Mutating a nanobody against a DUF4296 domain-containing protein

Target, a DUF4296 domain-containing protein from a Cyclobacteriaceae bacterium: MACGQSNKHGKIMTHEQMVNYLIQLHIAEAQVQNLRLKKDSSMIVFDIYEKYLLEKNELSDTLFVNSYNYYLKNPIELETIYEAVVDSISVRKSKEDVLK

Starting nanobody, numbered sequentially along the chain: QVQLQESGGGLVQAGGSLRLSCAASGSIEEMDLMGWYRQAPGKQRELVAHSIDEILTDYADSVKGRFTISRDNAKNTVYLQMNSLKPEDTAVYYCNAFFLSPDNDFQQYWGQGTQVTVSS

Modelled complex:
């Protein structure tokens, strides 16, 4: 990356960062659904997990929201990101079923 | 590594009471969700009660008003007070804790279970 100047004008997550974070987020959502909690409780648990995921990945709420909104304006690019997410989740689910 | 140990199960007459305990030990980070599930023979494991922090609790409809979950965060322990027990409450009761591992994604920990048998 070029020195200094390329990082000063509104930071957006890369394609790879989006894929990696969204994989974790969707897995977290599925795990919370599997707890079979009431809606309000599920939302609270998911919010806690989202904060941990952001911290673990060295991301902020603002960076993710801005990045997601950027990719929403580029539907083909967003679709490519989600294809990679779906493929990766399928592999992880197979491992979880075996470890049951 | 977290380990969960249930205690307090046993045989009790219908209408009686039991108090279950679940103590968490090991390398404990933030445990934001603890709770109780139960499994009767031939049935799927079902949620009984859960506690998110000390201020948020919820219950399965079938136990609401009869069971009370509580926590002692100083001891990393969750309790289930079971009153007005019915034969239908007969099951193995499992403690569950759910937290984020530093090296991994989300981790659920289960105890070994404690048998509760309610006779008529």
């Amino acid at each position: 990356m070029a020195c200094g100047q390329s990082n000063k004008h509104g930071k957006i997550m890369t394609h790879e960062q989006m894929v990696n974070y969204l994989i974790q987020l969707h897995i977290a959502e599925a795990q919370v659904q599997n707890l079979r909690l009431k809606k309000d409780s599920s939302m609270i648990v998911f919010d806690i997990y989202e904060k941990y995921l952001l911290e673990k990945n060295e991301l902020s709420d603002t960076l993710f929201v801005n990045s997601y909104n950027y990719y929403l304006k580029n539907p083909i690019e967003l679709e490519t990101i989600y294809e990679a997410v779906v493929d990766s989740i399928s592999v992880r689910k197979s491992k979880e079923d075996v470890l049951k | 590594q977290v380990q969960l140990q249930e205690s307090g199960g046993g045989l009790v007459q219908a209408g009686g009471s039991l108090r279950l305990s679940c103590a968490a030990s090991g390398s404990i980070e933030e445990m934001d969700l603890m709770g109780w599930y139960r499994q009767a023979p031939g049935k799927q494991r079902e949620l009984v009660a859960h506690s998110i922090d000390e201020i948020l609790t919820d219950y399965a409809d079938s136990v609401k008003g009869r069971f009370t979950i509580s926590r002692d965060n100083a001891k990393n322990t969750v309790y289930l007070q079971m009153n007005s027990l019915k034969p239908e409450d007969t099951a193995v009761y499992y403690c569950n804790a759910f937290f984020l591992s530093p090296d991994n994604d989300f981790q659920q920990y289960w105890g070994q279970g404690t048998q509760v048998t309610v006779s008529s």

All structures and effects described here come from computation, and none has been measured in an experiment.

Q: Round 1 makes F106→L in the nanobody's CDR3. How does it compare with the parent sequence, the best design so far?

A: The mutation is predicted to weaken binding. F106 rests against the target's Y49, and with leucine the nanobody can no longer be placed reliably on the target. Leucine is also hydrophobic, so the likely loss is the broad, flat ring that suits a tyrosine partner. The parent sequence stays.

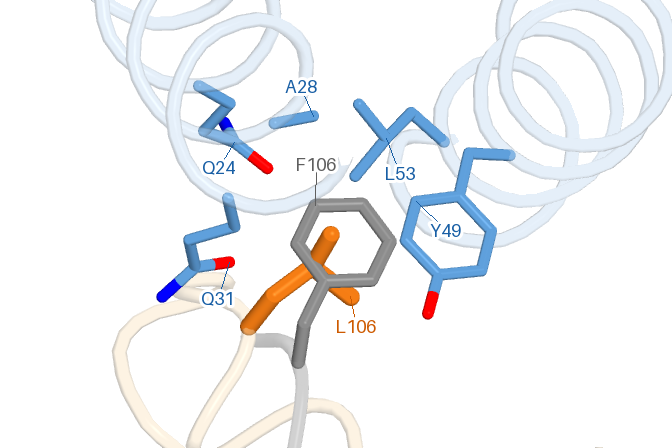
F106→L near target Q31 and Y49, with the old side chain in gray, the new one in orange and target residues in blue. Throughout, dashed lines are the polar contacts of just the one model drawn; a bond that most other predictions lack is treated as absent in the text.

Q: Round 2 tries N104→G, also in CDR3. What is the effect?

A: It is predicted to be tolerated, with no clear gain. The backbone of N104 hydrogen-bonds to target K56, whereas glycine only grazes Y52 and K56. Elsewhere, the nanobody's Y37 gains contact with target L35. The bond to K56 seems dispensable, and the parent sequence is unchanged.

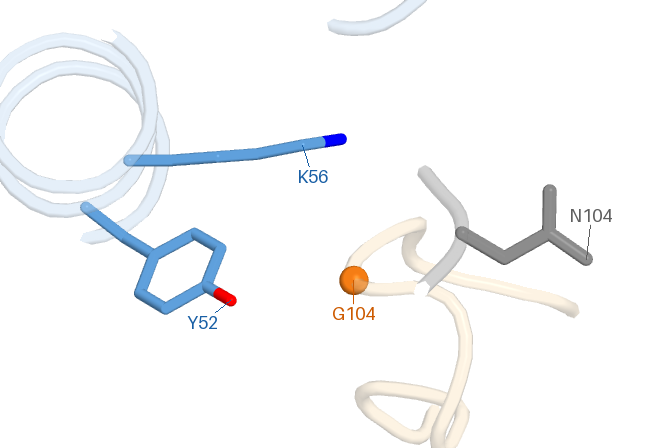
N104→G with target Y52 and K56.

Q: What does L56→A in CDR2 do in round 3?

A: Affinity is expected to stay about the same. L56 lies against target I44, which the short alanine hardly reaches, while the nanobody's N104 picks up contact with target K56. The leucine's hydrophobic contact apparently contributes little. The mutation is not kept.

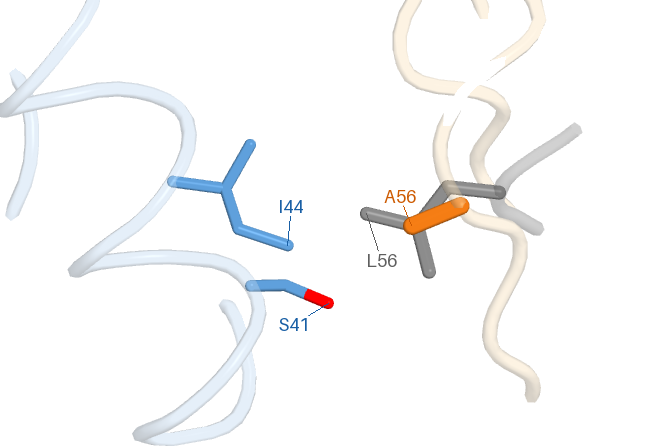
L56→A with target S41 and I44.

Q: Round 4 introduces F98→Y in CDR3. How does the complex respond?

A: The mutation is predicted to destabilize the complex and is dropped. F98 nestles against L35 and Y49 of the target, and the tyrosine variant yields no dependable binding arrangement. The only addition is a hydroxyl, which suggests that this hydrophobic site has no room or no partner for it.

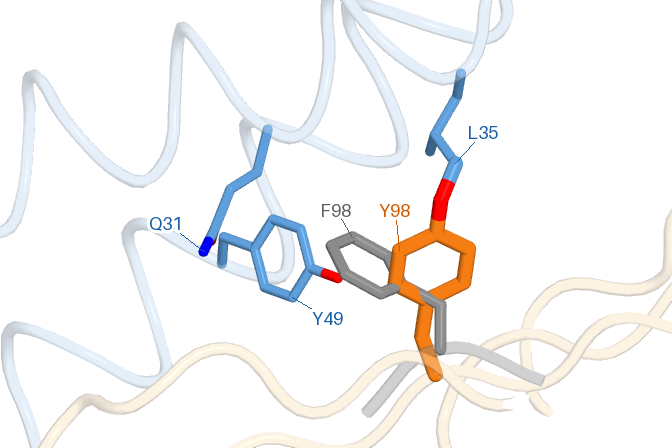
F98→Y with target Q31, L35 and Y49.

Q: In round 5 the mutation is L56→V. What follows?

A: This is predicted to be tolerated but brings no advantage. Valine keeps the contact with target I44, and the nanobody's D58 gains a hydrogen bond to target S41. Since alanine fares similarly while scarcely meeting I44, side-chain size seems to matter little here. The parent sequence stands.

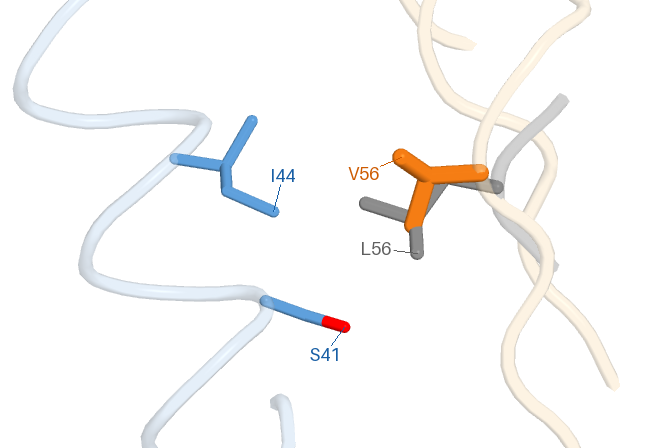
L56→V with target S41 and I44.

Q: Round 6 moves to CDR1 with D32→E. What happens to binding?

A: Predicted binding is essentially unchanged. D32 only brushes target I48 and Y52, and the longer glutamate reaches far enough to lie against I48. It still carries a negative charge next to a hydrocarbon side chain, which may offset the added contact. It is not adopted.

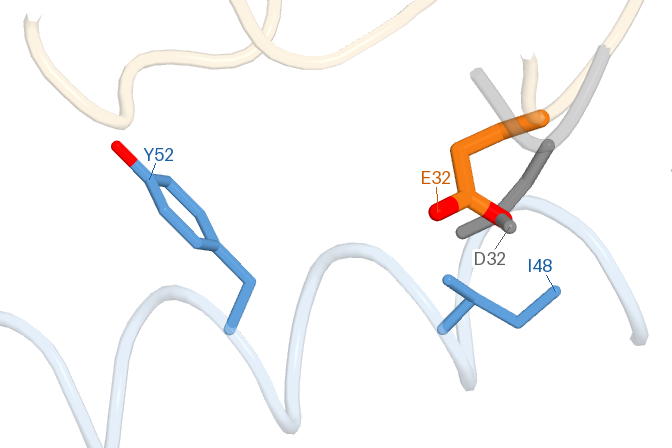
D32→E with target I48 and Y52.

Q: How does F106→I fare in round 7?

A: It is predicted to be damaging. In place of the phenylalanine's contact with target Y49, there is no trustworthy model of the complex. Two aliphatic residues have now fallen short here, which points to a need for the ring's shape as well as its hydrophobicity. F106 is retained.

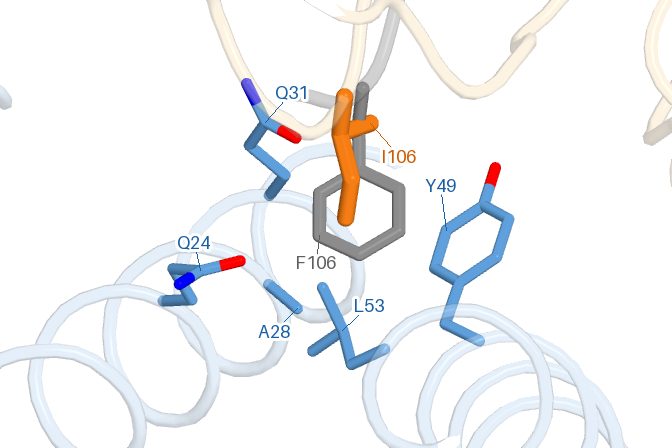
F106→I with target Q31, Y49 and their neighbors.

Q: Round 8 puts Y59→R into CDR2. What is the result?

A: No real change in affinity is expected. Both residues make only glancing contact with target K38, so the new positive charge probably has little to act on. Elsewhere, the nanobody's L33 and Y37 gain contacts with target I48 and L35, respectively, and D58 replaces H50 in hydrogen-bonding to target S41. The parent sequence remains.

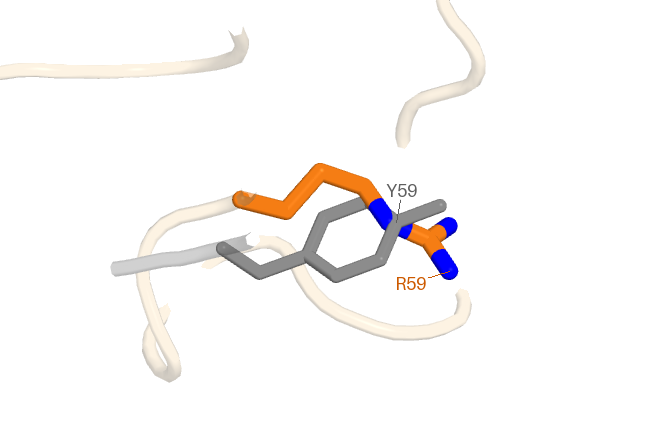
Y59→R, with no target residue close enough to be drawn.

Q: Round 9 tests D32→I in CDR1. How does it compare?

A: The mutation is predicted to strengthen binding. Isoleucine sits against target I48, which aspartate hardly meets. Glutamate also reaches I48 without benefit, so the gain probably comes from making that contact with an uncharged, hydrophobic side chain that is easier to bury. D32→I enters the parent sequence.

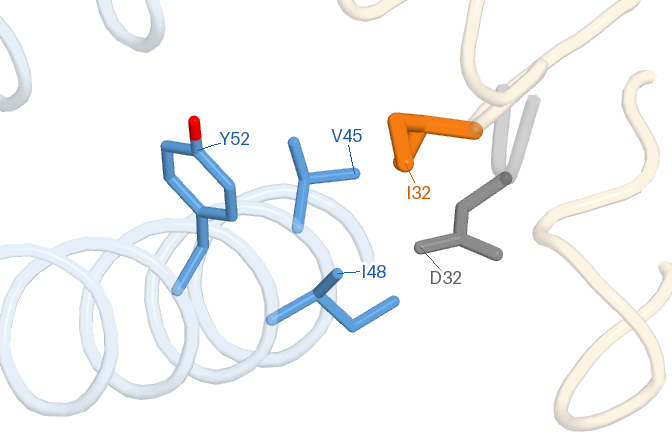
D32→I with target V45, I48 and Y52.

Q: With I32 in place, round 10 makes F98→I. What is the outcome?

A: It is expected to reduce affinity. In this parent sequence F98 spans target L35, V45 and Y49, but isoleucine holds only L35. The nanobody's F106 also loses its backbone hydrogen bond to target Q31. Taken with the tyrosine result, the site appears to want a large ring without a polar tip, and F98 stays.

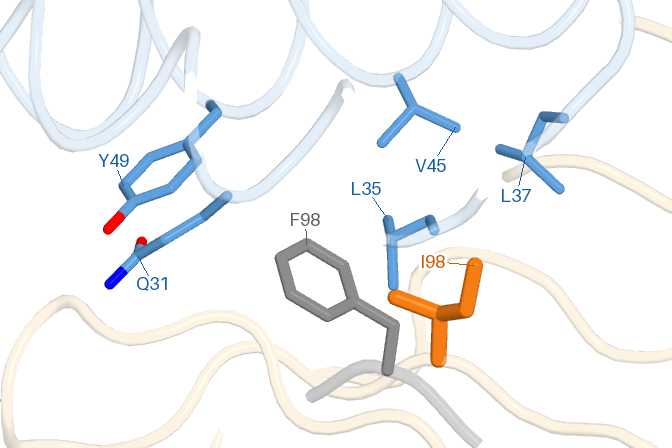
F98→I with target L35, V45, Y49 and their neighbors.

Q: Round 11 applies F106→L to the I32 parent sequence. What does it do here?

A: It is predicted to destabilize the complex severely. F106 now contacts both Y49 and Y52 of the target, and its backbone hydrogen-bonds to Q31. With leucine, how the two proteins meet becomes uncertain. The ring's wider role may explain why the penalty exceeds that in round 1. The mutation is discarded.

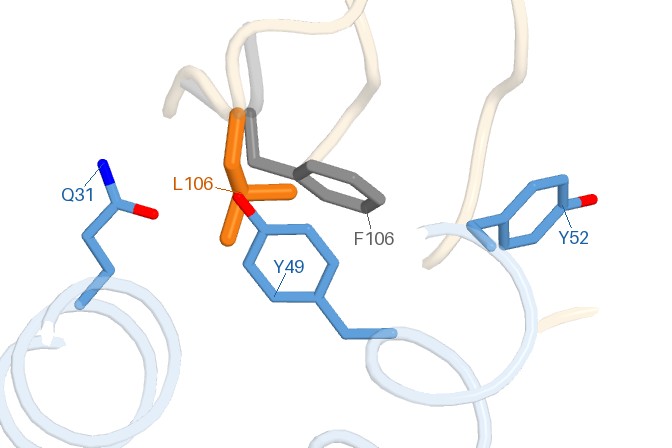
F106→L with target Q31, Y49 and Y52.

Q: What comes of Q108→G, in CDR3, in round 12?

A: Binding is predicted to weaken sharply, so Q108 is kept. Though polar at its tip, glutamine has methylene groups that can cover a hydrophobic residue, and here it lies against target L35. The glycine variant gives no convincing docked structure. Losing that cover or loosening the backbone could be responsible, and this one variant cannot separate the two.

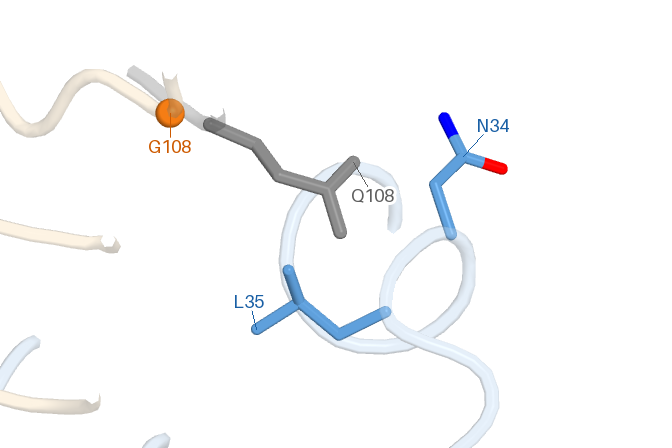
Q108→G with target N34 and L35.

Q: Round 13 brings H50→Y to CDR2. How does the design fare?

A: The swap is predicted to be tolerated, without improving on the parent sequence. Like histidine, tyrosine touches and hydrogen-bonds to target S41, and it also reaches L37. The nanobody's I32 gains contact with target V45 and D105 bonds to target Y52, while L56 loses target I44. Either polar ring seems adequate, and H50 remains.

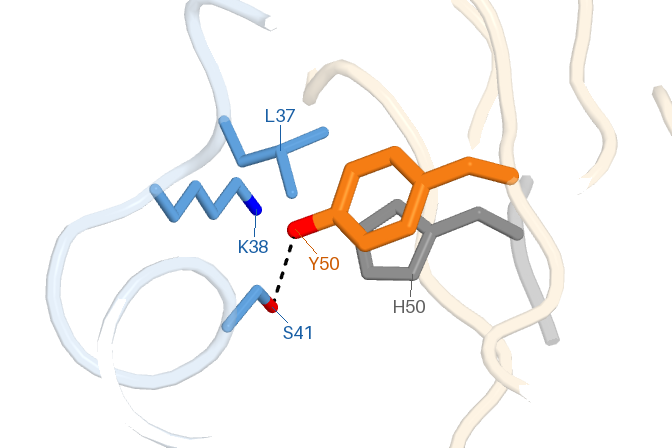
H50→Y with target L37, K38 and S41.

Q: Round 14 makes L56→E. What is the effect on affinity?

A: Affinity is expected to hold roughly level. Glutamate keeps leucine's contacts with target S41 and I44 and adds a hydrogen bond to S41, while the nanobody's I32 gains contact with target V45. Accepting small, branched and charged residues alike suggests a partly exposed position. The mutation is not carried forward.

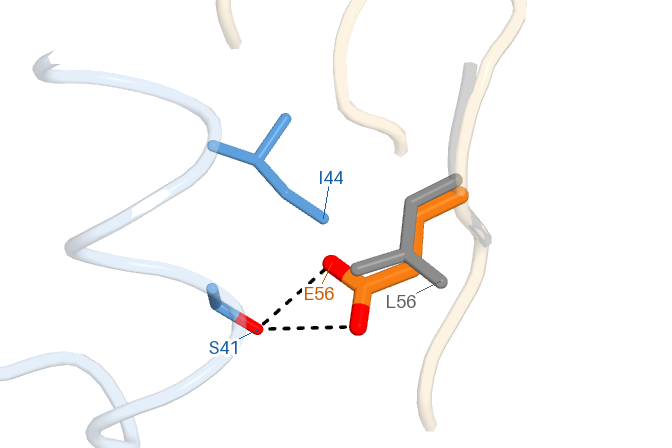
L56→E with target S41 and I44.

Q: Round 15 applies N104→G to the I32 parent sequence. What happens?

A: The mutation is predicted to be advantageous. N104 here hydrogen-bonds to target Y52 and leans on Y52 and K56, while glycine hardly touches either, so the contacts do not explain the gain. Glycine may let CDR3 bend more comfortably, but its neutral result in round 2 means any benefit depends on context. The parent sequence now carries D32→I + N104→G.

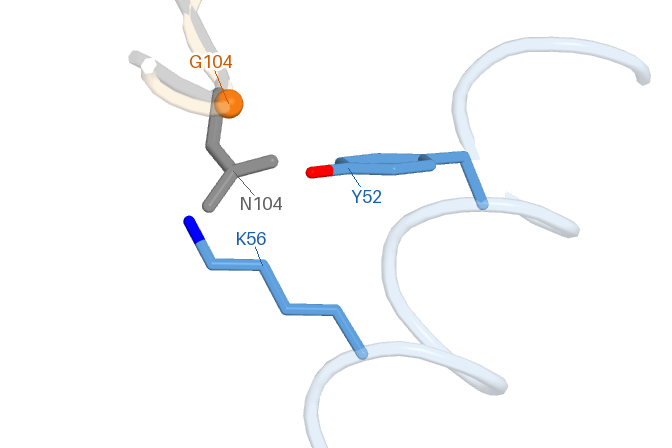
N104→G with target Y52 and K56.

Q: With I32 and G104 present, round 16 makes F106→L. How does it compare?

A: It is predicted to be highly damaging. F106 still lies against target Y49 and Y52, with its backbone bonded to Q31, and leucine again leaves the nanobody without a well-defined position. The apparent need for the ring persists across backgrounds, and the parent sequence keeps it.

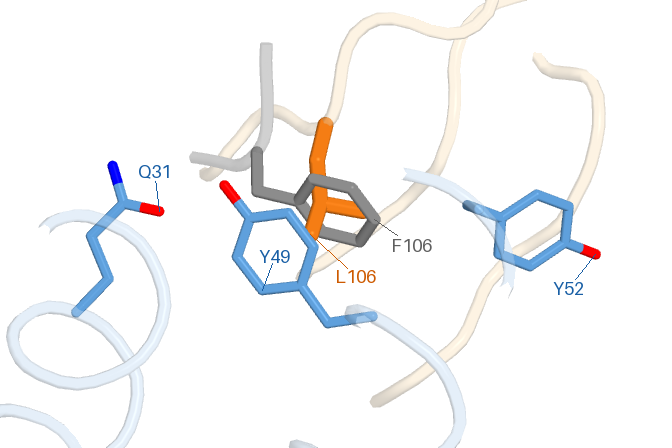
F106→L with target Q31, Y49 and Y52.

Q: Round 17 introduces N96→H at the base of CDR3. What follows?

A: This mutation is expected to enhance affinity. Both residues only skim target L35. The nanobody even loses Y37's hydrogen bond to the backbone of target L35, H50's packing against target S41 and Y59's backbone bond to target K38. The contacts offer no explanation, though an effect on how CDR3 sits is possible. N96→H joins the parent sequence.

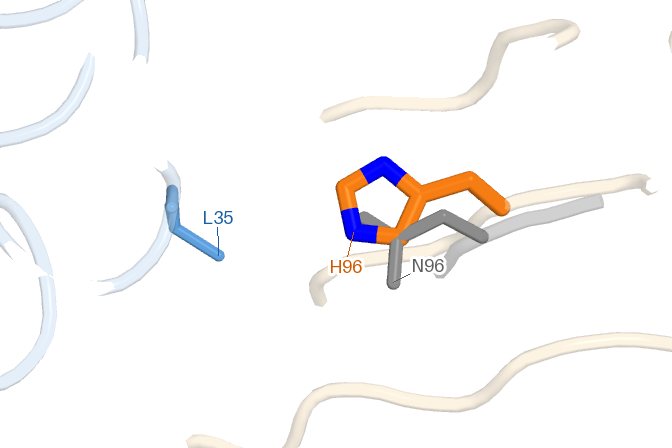
N96→H with target L35.

Q: Round 18 tries I52→S in CDR2. What is the result?

A: A large drop in affinity is expected. I52 fits against target S41 and V45, whereas serine keeps no lasting contact, and the nanobody's Q108 loses target L35. Its Y37 regains the bond to the L35 backbone, and H50 and D58 gain packing against target L37 and K38, respectively, but these do not compensate. A small polar residue probably leaves the hydrophobic surface at V45 uncovered. I52 is retained.

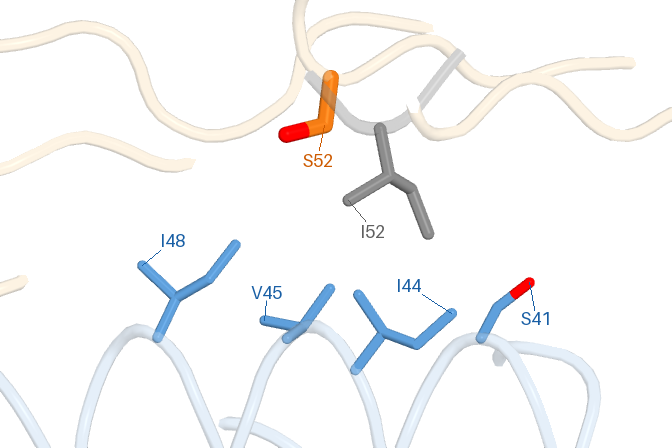
I52→S with target S41, I44, V45 and I48.

The best design overall carries D32→I + N96→H + N104→G. It is predicted to bind far more strongly than the starting nanobody, although its modelled interface is only moderately certain.

Final sequence: QVQLQESGGGLVQAGGSLRLSCAASGSIEEMILMGWYRQAPGKQRELVAHSIDEILTDYADSVKGRFTISRDNAKNTVYLQMNSLKPEDTAVYYCHAFFLSPDGDFQQYWGQGTQVTVSS

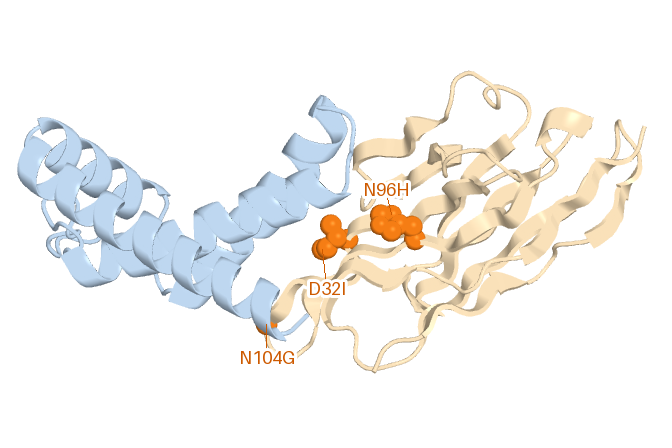
The whole final complex, with the target in pale blue, the nanobody in pale orange and the side chains that differ from the start as orange spheres.

The predictions favor a binder that covers the target's hydrophobic helical surface at L35, V45, I48, Y49 and Y52. On the nanobody, that means phenylalanine at 98 against L35, V45 and Y49, phenylalanine at 106 against Y49 and Y52, and hydrophobic residues such as isoleucine at 52 against V45 and at 32 against I48. Glutamine at 108 is favored over glycine beside L35. Histidine at 96 and, in the I32 background, glycine at 104 are also preferred, for reasons the contacts do not reveal.

Nanobody position 56 accepts varied side chains, 59 accepts arginine, and 50 can bond to target S41 with histidine or tyrosine. The final model also has a salt bridge from D58 to target K38, and contacts from L33, I55 and L100 to target L37, I44/I48 and Y52, respectively, but those nanobody positions are untested. The predictions argue against aliphatic replacements at 98 or 106, a hydroxyl on the ring at 98, serine at 52, glycine at 108 and an acidic residue at 32. An extra contact or hydrogen bond alone is a poor guide to predicted affinity against this target.